The target is a HEPN domain-containing protein: MDNLTIEDLENLSKQRLKDAEVLYAAGRYDGAFYICGYAVELALKKKICITLGWDGYPGRGKGSEKYKSFKTHKFEDLLHFSGVEKKINKQFLSEWSIVMKWDPEIRYSSKKQTDGDAENLINSAKILLKCL

The starting binder is an antibody Fv, numbered sequentially along each chain: VH: EVQLQQSGPELVQPGASVKISCKTSGYNLMNYVLHWVKQSHGKSLEWIGGIIPIYGIASYKQSFKDKATLTVDKSSSTAYMELNSLTSEDSAVYYCATIDFAYWGQGTLVTVSA VL: DILLTQSPAILSVSPGERVSFSCRASQSVRDYLHWFQQRINGSPRLLIEYATTLASGIPSRFSGSGSGTDFTLTINSVESEDIADYYCQQTNHPPTTFGSGTKLEIK

The two are predicted to dock like this:
Amino acid sequence: MDNLTIEDLENLSKQRLKDAEVLYAAGRYDGAFYICGYAVELALKKKICITLGWDGYPGRGKGSEKYKSFKTHKFEDLLHFSGVEKKINKQFLSEWSIVMKWDPEIRYSSKKQTDGDAENLINSAKILLKCL
Amino acid sequence: EVQLQQSGPELVQPGASVKISCKTSGYNLMNYVLHWVKQSHGKSLEWIGGIIPIYGIASYKQSFKDKATLTVDKSSSTAYMELNSLTSEDSAVYYCATIDFAYWGQGTLVTVSA
Amino acid sequence: DILLTQSPAILSVSPGERVSFSCRASQSVRDYLHWFQQRINGSPRLLIEYATTLASGIPSRFSGSGSGTDFTLTINSVESEDIADYYCQQTNHPPTTFGSGTKLEIK
């Protein structure tokens, strides 16, 4: 079973944010918006690992079935388990409100994201990743 | 209001096991993590582990991995910690605490007498 | 594991005096440093979260400062009910760790 380590989660989070910035600069706003959400998801999973004292987030493989629901992309659930919900709500509520609109099901949506939508998500993600 | 009510003090023999309870109210046990902490007589607080009750997933500090077992009974909103193979080094006060450590149980004194 | 070193081990002050507690981390914990009070026979009580934020219900005579590795808890006018042990805690690096504590005594 291949768990993503805390270091992996941090590095991948930074990489997804950079990917989103590149896509944004190229006018690919739907793609930028979609990829940017994973930067935030990965950072929250890192915080969950810190709170629980895990070396890494549970991966795929034999014995991972009891963690199936824990592989959620729902930011509300991830924040609840992260240990930083109070800090986010108190100091970063506006940024959090913007990123909460993200859902991986966007990959199946025909709704187009504007340059403003993508920019707001990217800027909010940058701020959140610094405090996570 | 959030309340964590722990079971009473335990006096036990070396080699025995003890199970400490932590009943929660006003805290949605299903949405959050519950922590367990050891305080050896005199001073330091030491994190033992935590449990995610909705999934039944427990996590442990490495030094407690073979010592402690965390469980939850969802129907009674009660978390449990079992300590096995007790020695005098396990004599301590044990606390449950909310995910942000803002609320603590009253503590459970475990005394292991030779 | 992150070592939190609290100094001094014991502080003795007179009522009304200003007192400061020091906590030093073995590496940066950013602002993920929290302070607790524990009165005799009591449970830990959260005073300050994230270095500077006063927890709910805590008197304004308590304050926190610092970031990174050096942190301070301050009581600007000590009262008799402040007799307790004080602990810092970091939540930036797994596992979460607590400091060794500082005992506050009233002369």

All structures and binding effects described here are computed predictions, not measurements.

## Heavy Y32W

Is heavy Y32W expected to raise or lower affinity? Neither: predicted binding stays close to that of the starting design.

In CDR-H1, the tyrosine rests against target H80 and E85 and hydrogen-bonds to E85. Tryptophan lacks the hydroxyl and only grazes this patch. Elsewhere, light Y50 loses a hydrogen bond, while heavy I54 gains a contact with target F81 that may compensate. The starting design remains the running best.

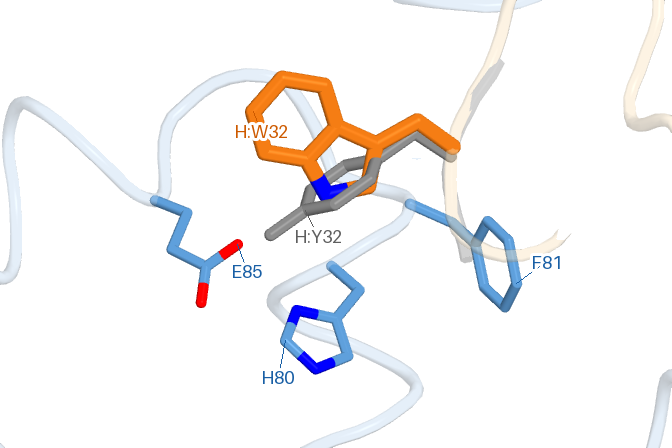
Heavy Y32W near target H80, F81 and E85, with the old side chain gray, the new one orange and the target residues blue. These views use one predicted model apiece and draw its polar contacts as dashes; the text follows the consensus of the predictions, so the two can differ.

## Heavy G56D, light Y32F and T53R

True or false: a candidate with heavy G56D, light Y32F and light T53R binds about as well as the running best? True, by prediction, and the mutations are not kept.

Heavy position 56 makes no lasting target contact either way. In CDR-L1, phenylalanine still lies against target K47 but cannot make the tyrosine's hydrogen bond to the C131 backbone. Light T53R trades contact with target K90 for a hydrogen bond to Q91, so gains and losses may cancel.

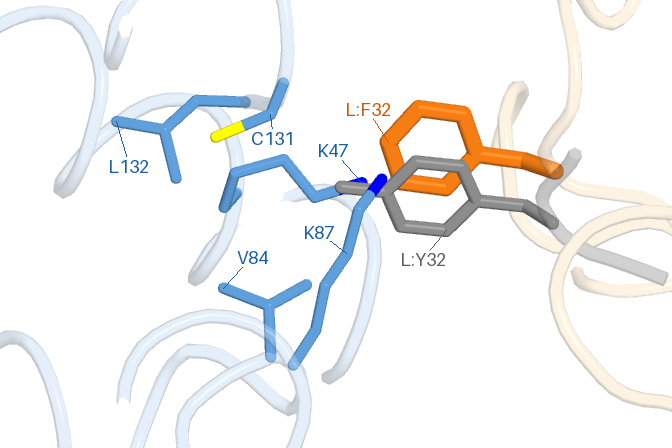
Light Y32F beside target K47, V84, C131 and L132.

## Heavy Y32I and I99Q

Do heavy Y32I and I99Q strengthen the binder's hold? No, predicted binding gets much weaker.

Heavy I32 gives up the hydrogen bond to target E85 and scarcely reaches H80. In CDR-H3, glutamine bonds to the target H80 backbone but loses the isoleucine's packing against target T51, F81 and G83. Thinner packing at both sites is a plausible cause, though their shares cannot be separated.

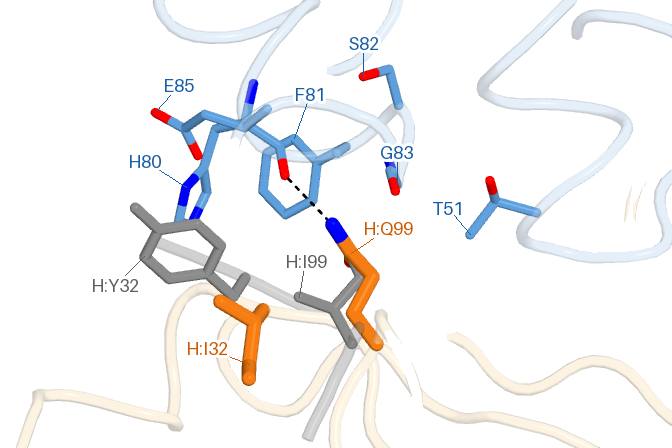
Heavy I99Q and Y32I with target T51, H80, F81, G83 and E85.

## Heavy M30A

Is the heavy M30A candidate a stronger binder? No, it is predicted to bind about as well.

Neither methionine nor alanine at this CDR-H1 position stays in contact with the target, which probably explains why trimming the side chain matters so little. The methionine stays.

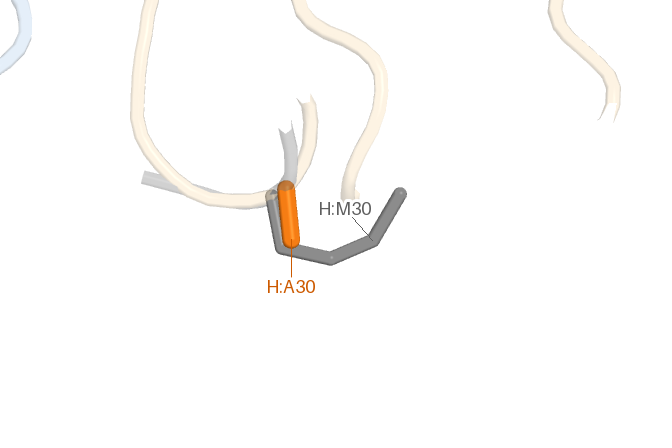
Heavy M30A, with no target residue near enough to draw.

## Light E49D

Should we expect light E49D to enhance or reduce affinity? It is expected to do neither.

This framework glutamate forms a salt bridge with target K86. Aspartate keeps the charge but is one carbon shorter and only brushes the lysine. The bridge seems dispensable here, perhaps because heavy D100 also pairs with target K86. The running best is unchanged.

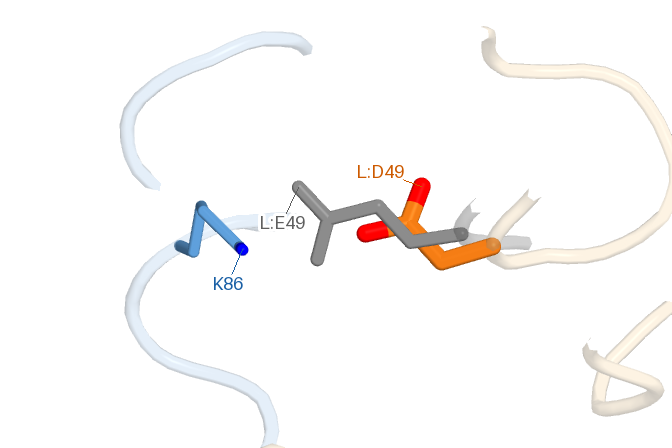
Light E49D next to target K86.

## Heavy H35D, light Y50R and N92Q

A candidate with heavy H35D, light Y50R and light N92Q roughly matches the running best: true or false? False; it is predicted to bind far worse.

Heavy H35 and light N92 have only glancing contacts, whereas light Y50 bonds to the target G83 backbone and leans on K87. An arginine there might repel that lysine. However, this candidate cannot be placed reliably on the target, so its contacts cannot settle the cause.

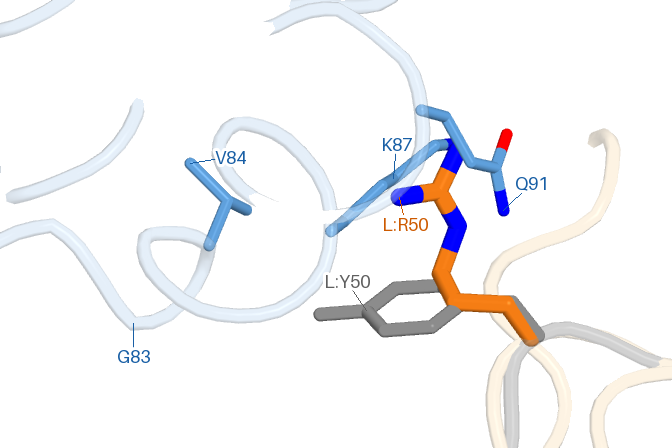
Light Y50R, overlaid on the earlier design's pose, near target G83, V84, K87 and Q91.

## Heavy I99L and D100E, light Y32F

Do heavy I99L, heavy D100E and light Y32F tighten the grip on the target? Yes, predicted binding strengthens, and all three enter the running best.

Heavy D100 touches only target K86. The longer glutamate keeps that salt bridge and adds hydrogen bonds to the backbone of target V84, E85 and K86, despite approaching the negative charge of E85. Heavy L99 exchanges the isoleucine's packing for a hydrogen bond from its own backbone to target K86. Light F32 keeps its contacts with target K47 and V84 but loses the bond to C131. The glutamate's reach is an appealing explanation, but no candidate tests it alone.

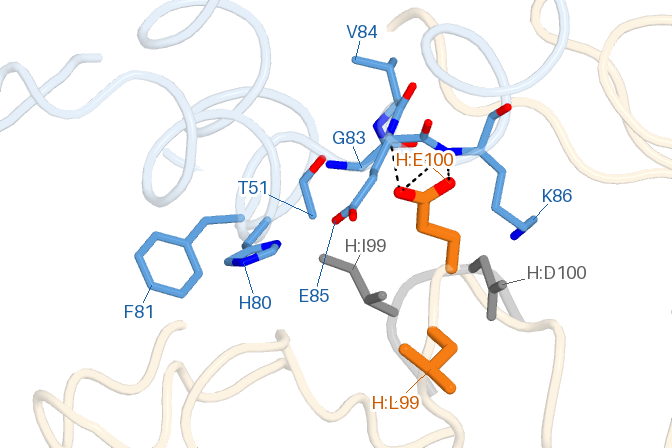
Heavy D100E and I99L with target F81, G83, V84, E85 and K86.

## Heavy Y32D and I54F, light N92V

Does combining heavy Y32D, heavy I54F and light N92V make a stronger binder? No, it is modelled as weaker than the new running best.

Heavy D32 replaces a hydrogen bond to target E85 with a nearby like charge, a likely penalty. Heavy F54 finds no steady partner, and light V92 merely skims target K47 and I50. Heavy E100 also loses the bond from its backbone to target K86.

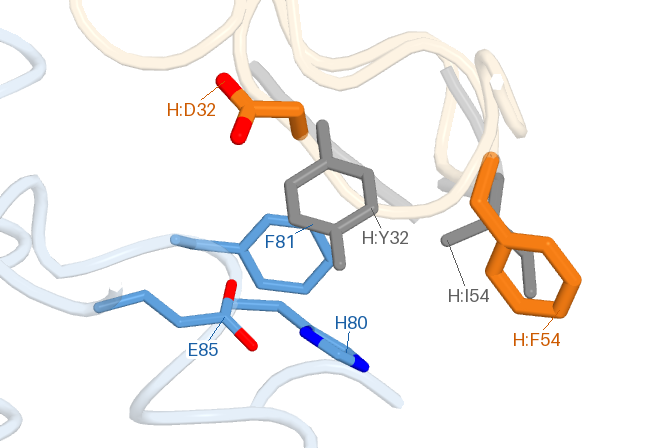
Heavy Y32D and I54F near target H80, F81 and E85.

## Heavy N31G, light Y50R and P94K

Are heavy N31G, light Y50R and light P94K expected to help or hurt affinity? They are expected to hurt it badly.

In the running best, heavy N31 touches target H80, and light P94 in CDR-L3 nestles against target I6, I50 and G53, a nonpolar patch that should suit lysine poorly. Light Y50R features in a second large loss, again with other mutations. No dependable binding arrangement emerges, so blame remains uncertain.

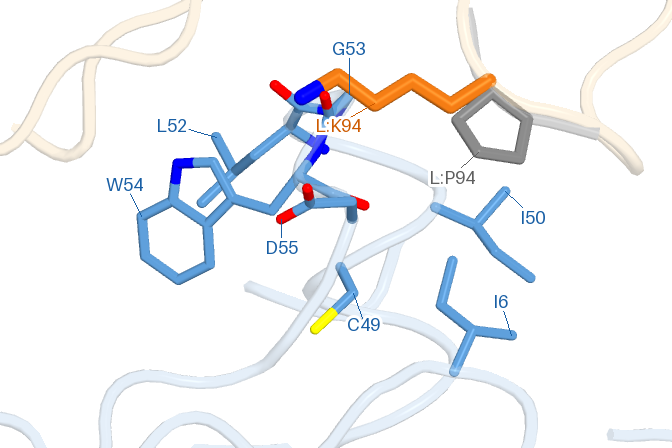
Light P94K, overlaid on the earlier design's pose, among target I6, I50, G53 and W54.

## Heavy S59D and L99D

Is it true that heavy S59D with L99D binds about as well as the running best? No, computed binding is far worse.

In CDR-H2, the serine hydrogen-bonds to both target W54 and the L52 backbone; aspartate holds only W54. Heavy D99 loses the backbone bond to target K86 and hardly meets the surface. Shielding two charges from water without giving them salt bridges to the target is probably costly.

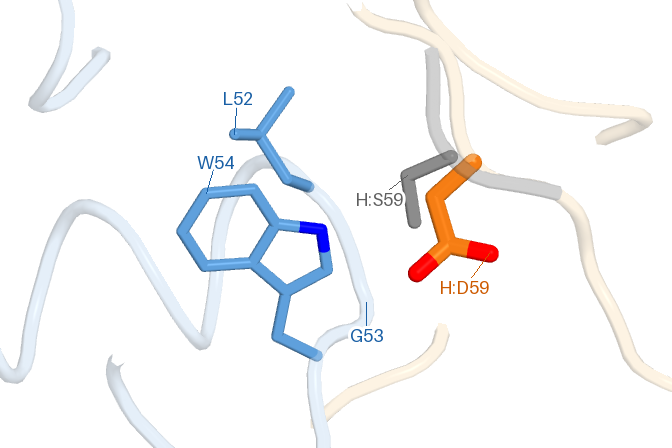
Heavy S59D beside target L52, G53 and W54.

## Heavy I52F, light P94I

Do heavy I52F and light P94I improve the binder's hold? No, it is predicted to weaken sharply.

Heavy I52 fits against target L52, F70 and F81, and light P94 against target I6, I50 and G53. Both replacements are nonpolar but larger, so crowding is possible. Without a trustworthy model of this complex, that remains a guess.

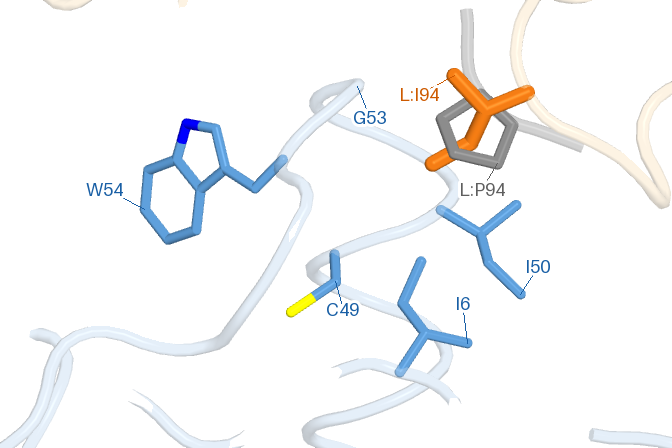
Light P94I with target I6, C49, I50, G53 and W54.

## Heavy N31Q, I57T and S59T

Is a candidate with heavy N31Q, I57T and S59T a stronger binder? No, the prediction is a weaker one.

Heavy Q31 preserves the contact with target H80. Heavy T57 still meets target Y67 and F70, and heavy T59 still bonds to the target L52 backbone, but both lose target W54. Letting go of that tryptophan may explain the decline.

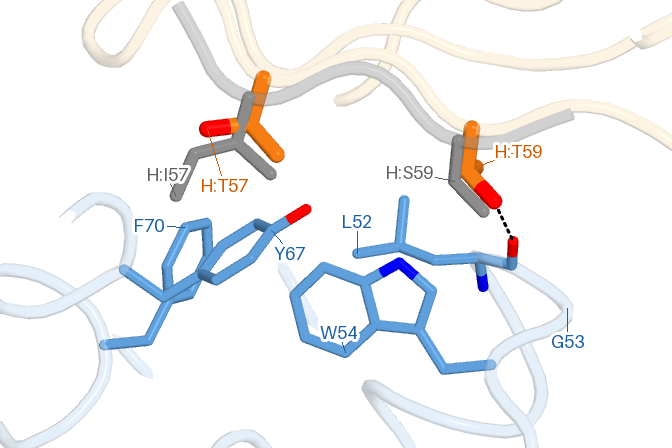
Heavy I57T and S59T near target L52, W54, Y67 and F70.

## Light Y50Q

Is light Y50Q expected to enhance or reduce affinity? It is expected to enhance it, and it joins the running best.

In CDR-L2, glutamine keeps the contact with target K87 while dropping the hydrogen bond to the G83 backbone. Light F32 now also reaches target K87. A slimmer, neutral side chain may let the binder settle around this lysine, though the contacts only partly explain the gain.

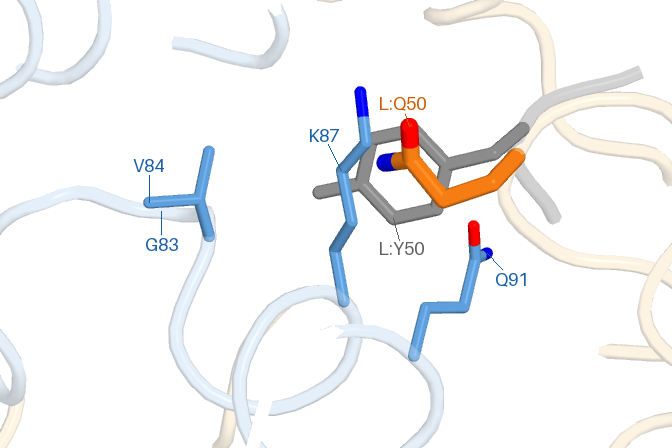
Light Y50Q beside target G83, V84, K87 and Q91.

## Heavy I52V and I54M

True or false: heavy I52V with I54M leaves binding about equal to the running best? False; predicted binding improves, and both mutations are carried forward.

The smaller valine retains contact with target L52, F70 and F81, while flexible methionine settles onto F81, which heavy I54 only grazes. Heavy Y55 gains a hydrogen bond to the target S69 backbone, and heavy V33 and W47 add packing. Together the mutations seem to seat CDR-H2 better, even though heavy I57 loses target W54.

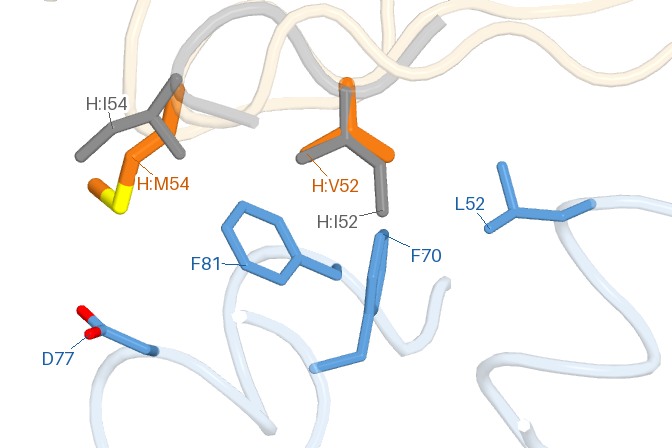
Heavy I52V and I54M with target L52, F70, D77 and F81.

## Heavy M54N, light Q50Y

Do heavy M54N and light Q50Y strengthen the hold on the target? No, modelled binding becomes much weaker, and neither is kept.

The short, polar asparagine loses target F81. The tyrosine regains its bond to the target G83 backbone but undoes a mutation that is favorable by itself. Heavy Y55's bond to target S69 and heavy E100's salt bridge with target K86 also disappear, suggesting wider disruption.

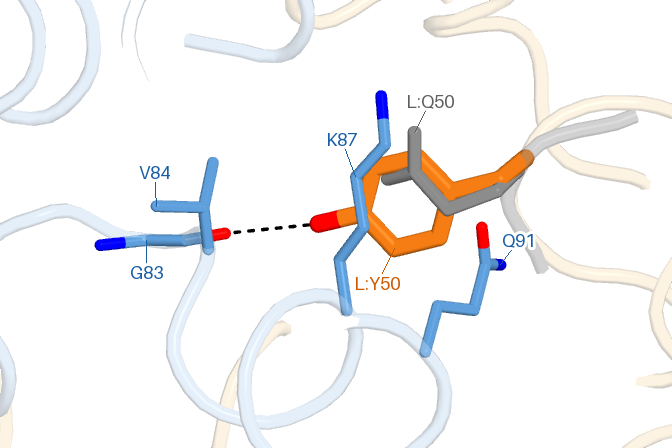
Light Q50Y near target G83, V84, K87 and Q91.

## What the target wants

The best design overall combines heavy I52V, I54M, I99L and D100E with light Y32F and Y50Q. Its interface is confidently modelled, and it is predicted to bind far better than the start.

Its sequence is: VH: EVQLQQSGPELVQPGASVKISCKTSGYNLMNYVLHWVKQSHGKSLEWIGGIVPMYGIASYKQSFKDKATLTVDKSSSTAYMELNSLTSEDSAVYYCATLEFAYWGQGTLVTVSA VL: DILLTQSPAILSVSPGERVSFSCRASQSVRDFLHWFQQRINGSPRLLIEQATTLASGIPSRFSGSGSGTDFTLTINSVESEDIADYYCQQTNHPPTTFGSGTKLEIK

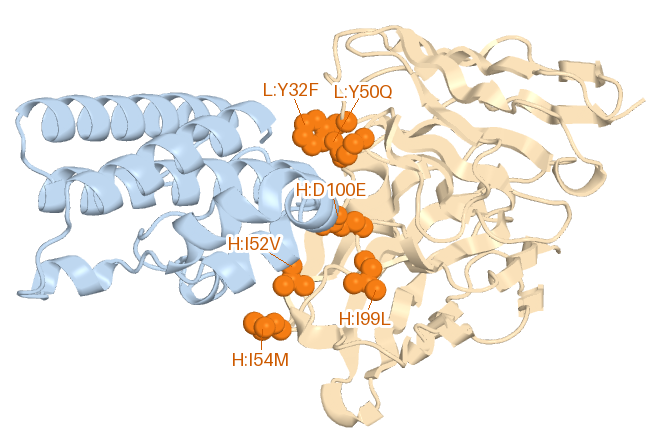
The final complex, with the target pale blue, the binder pale orange and the side chains that differ from the start as orange spheres.

The predictions favor nonpolar side chains that fit closely around target L52, F70 and F81: compact heavy V52 paired with flexible M54, supported by heavy V33, Y55 and I57. Nearby, they favor keeping the small hydrogen-bonding heavy S59 at target L52 and W54, and light P94 against target I6 and I50.

Around target K86, they favor heavy E100 alongside L99, with the acid long enough to reach both the lysine and the neighboring backbone. Target K87 is best served by neutral light Q50, flanked by light F32 and acidic D31. Heavy position 32 appears to prefer an aromatic ring beside target H80 and E85.

The mutations to avoid are less certain, because every predicted loss comes from a combination. The suspects are acids at heavy 32, 59 and 99, positive charges at light 50 and 94, extra bulk at heavy 52 and light 94, and small polar residues at heavy 54 and 57.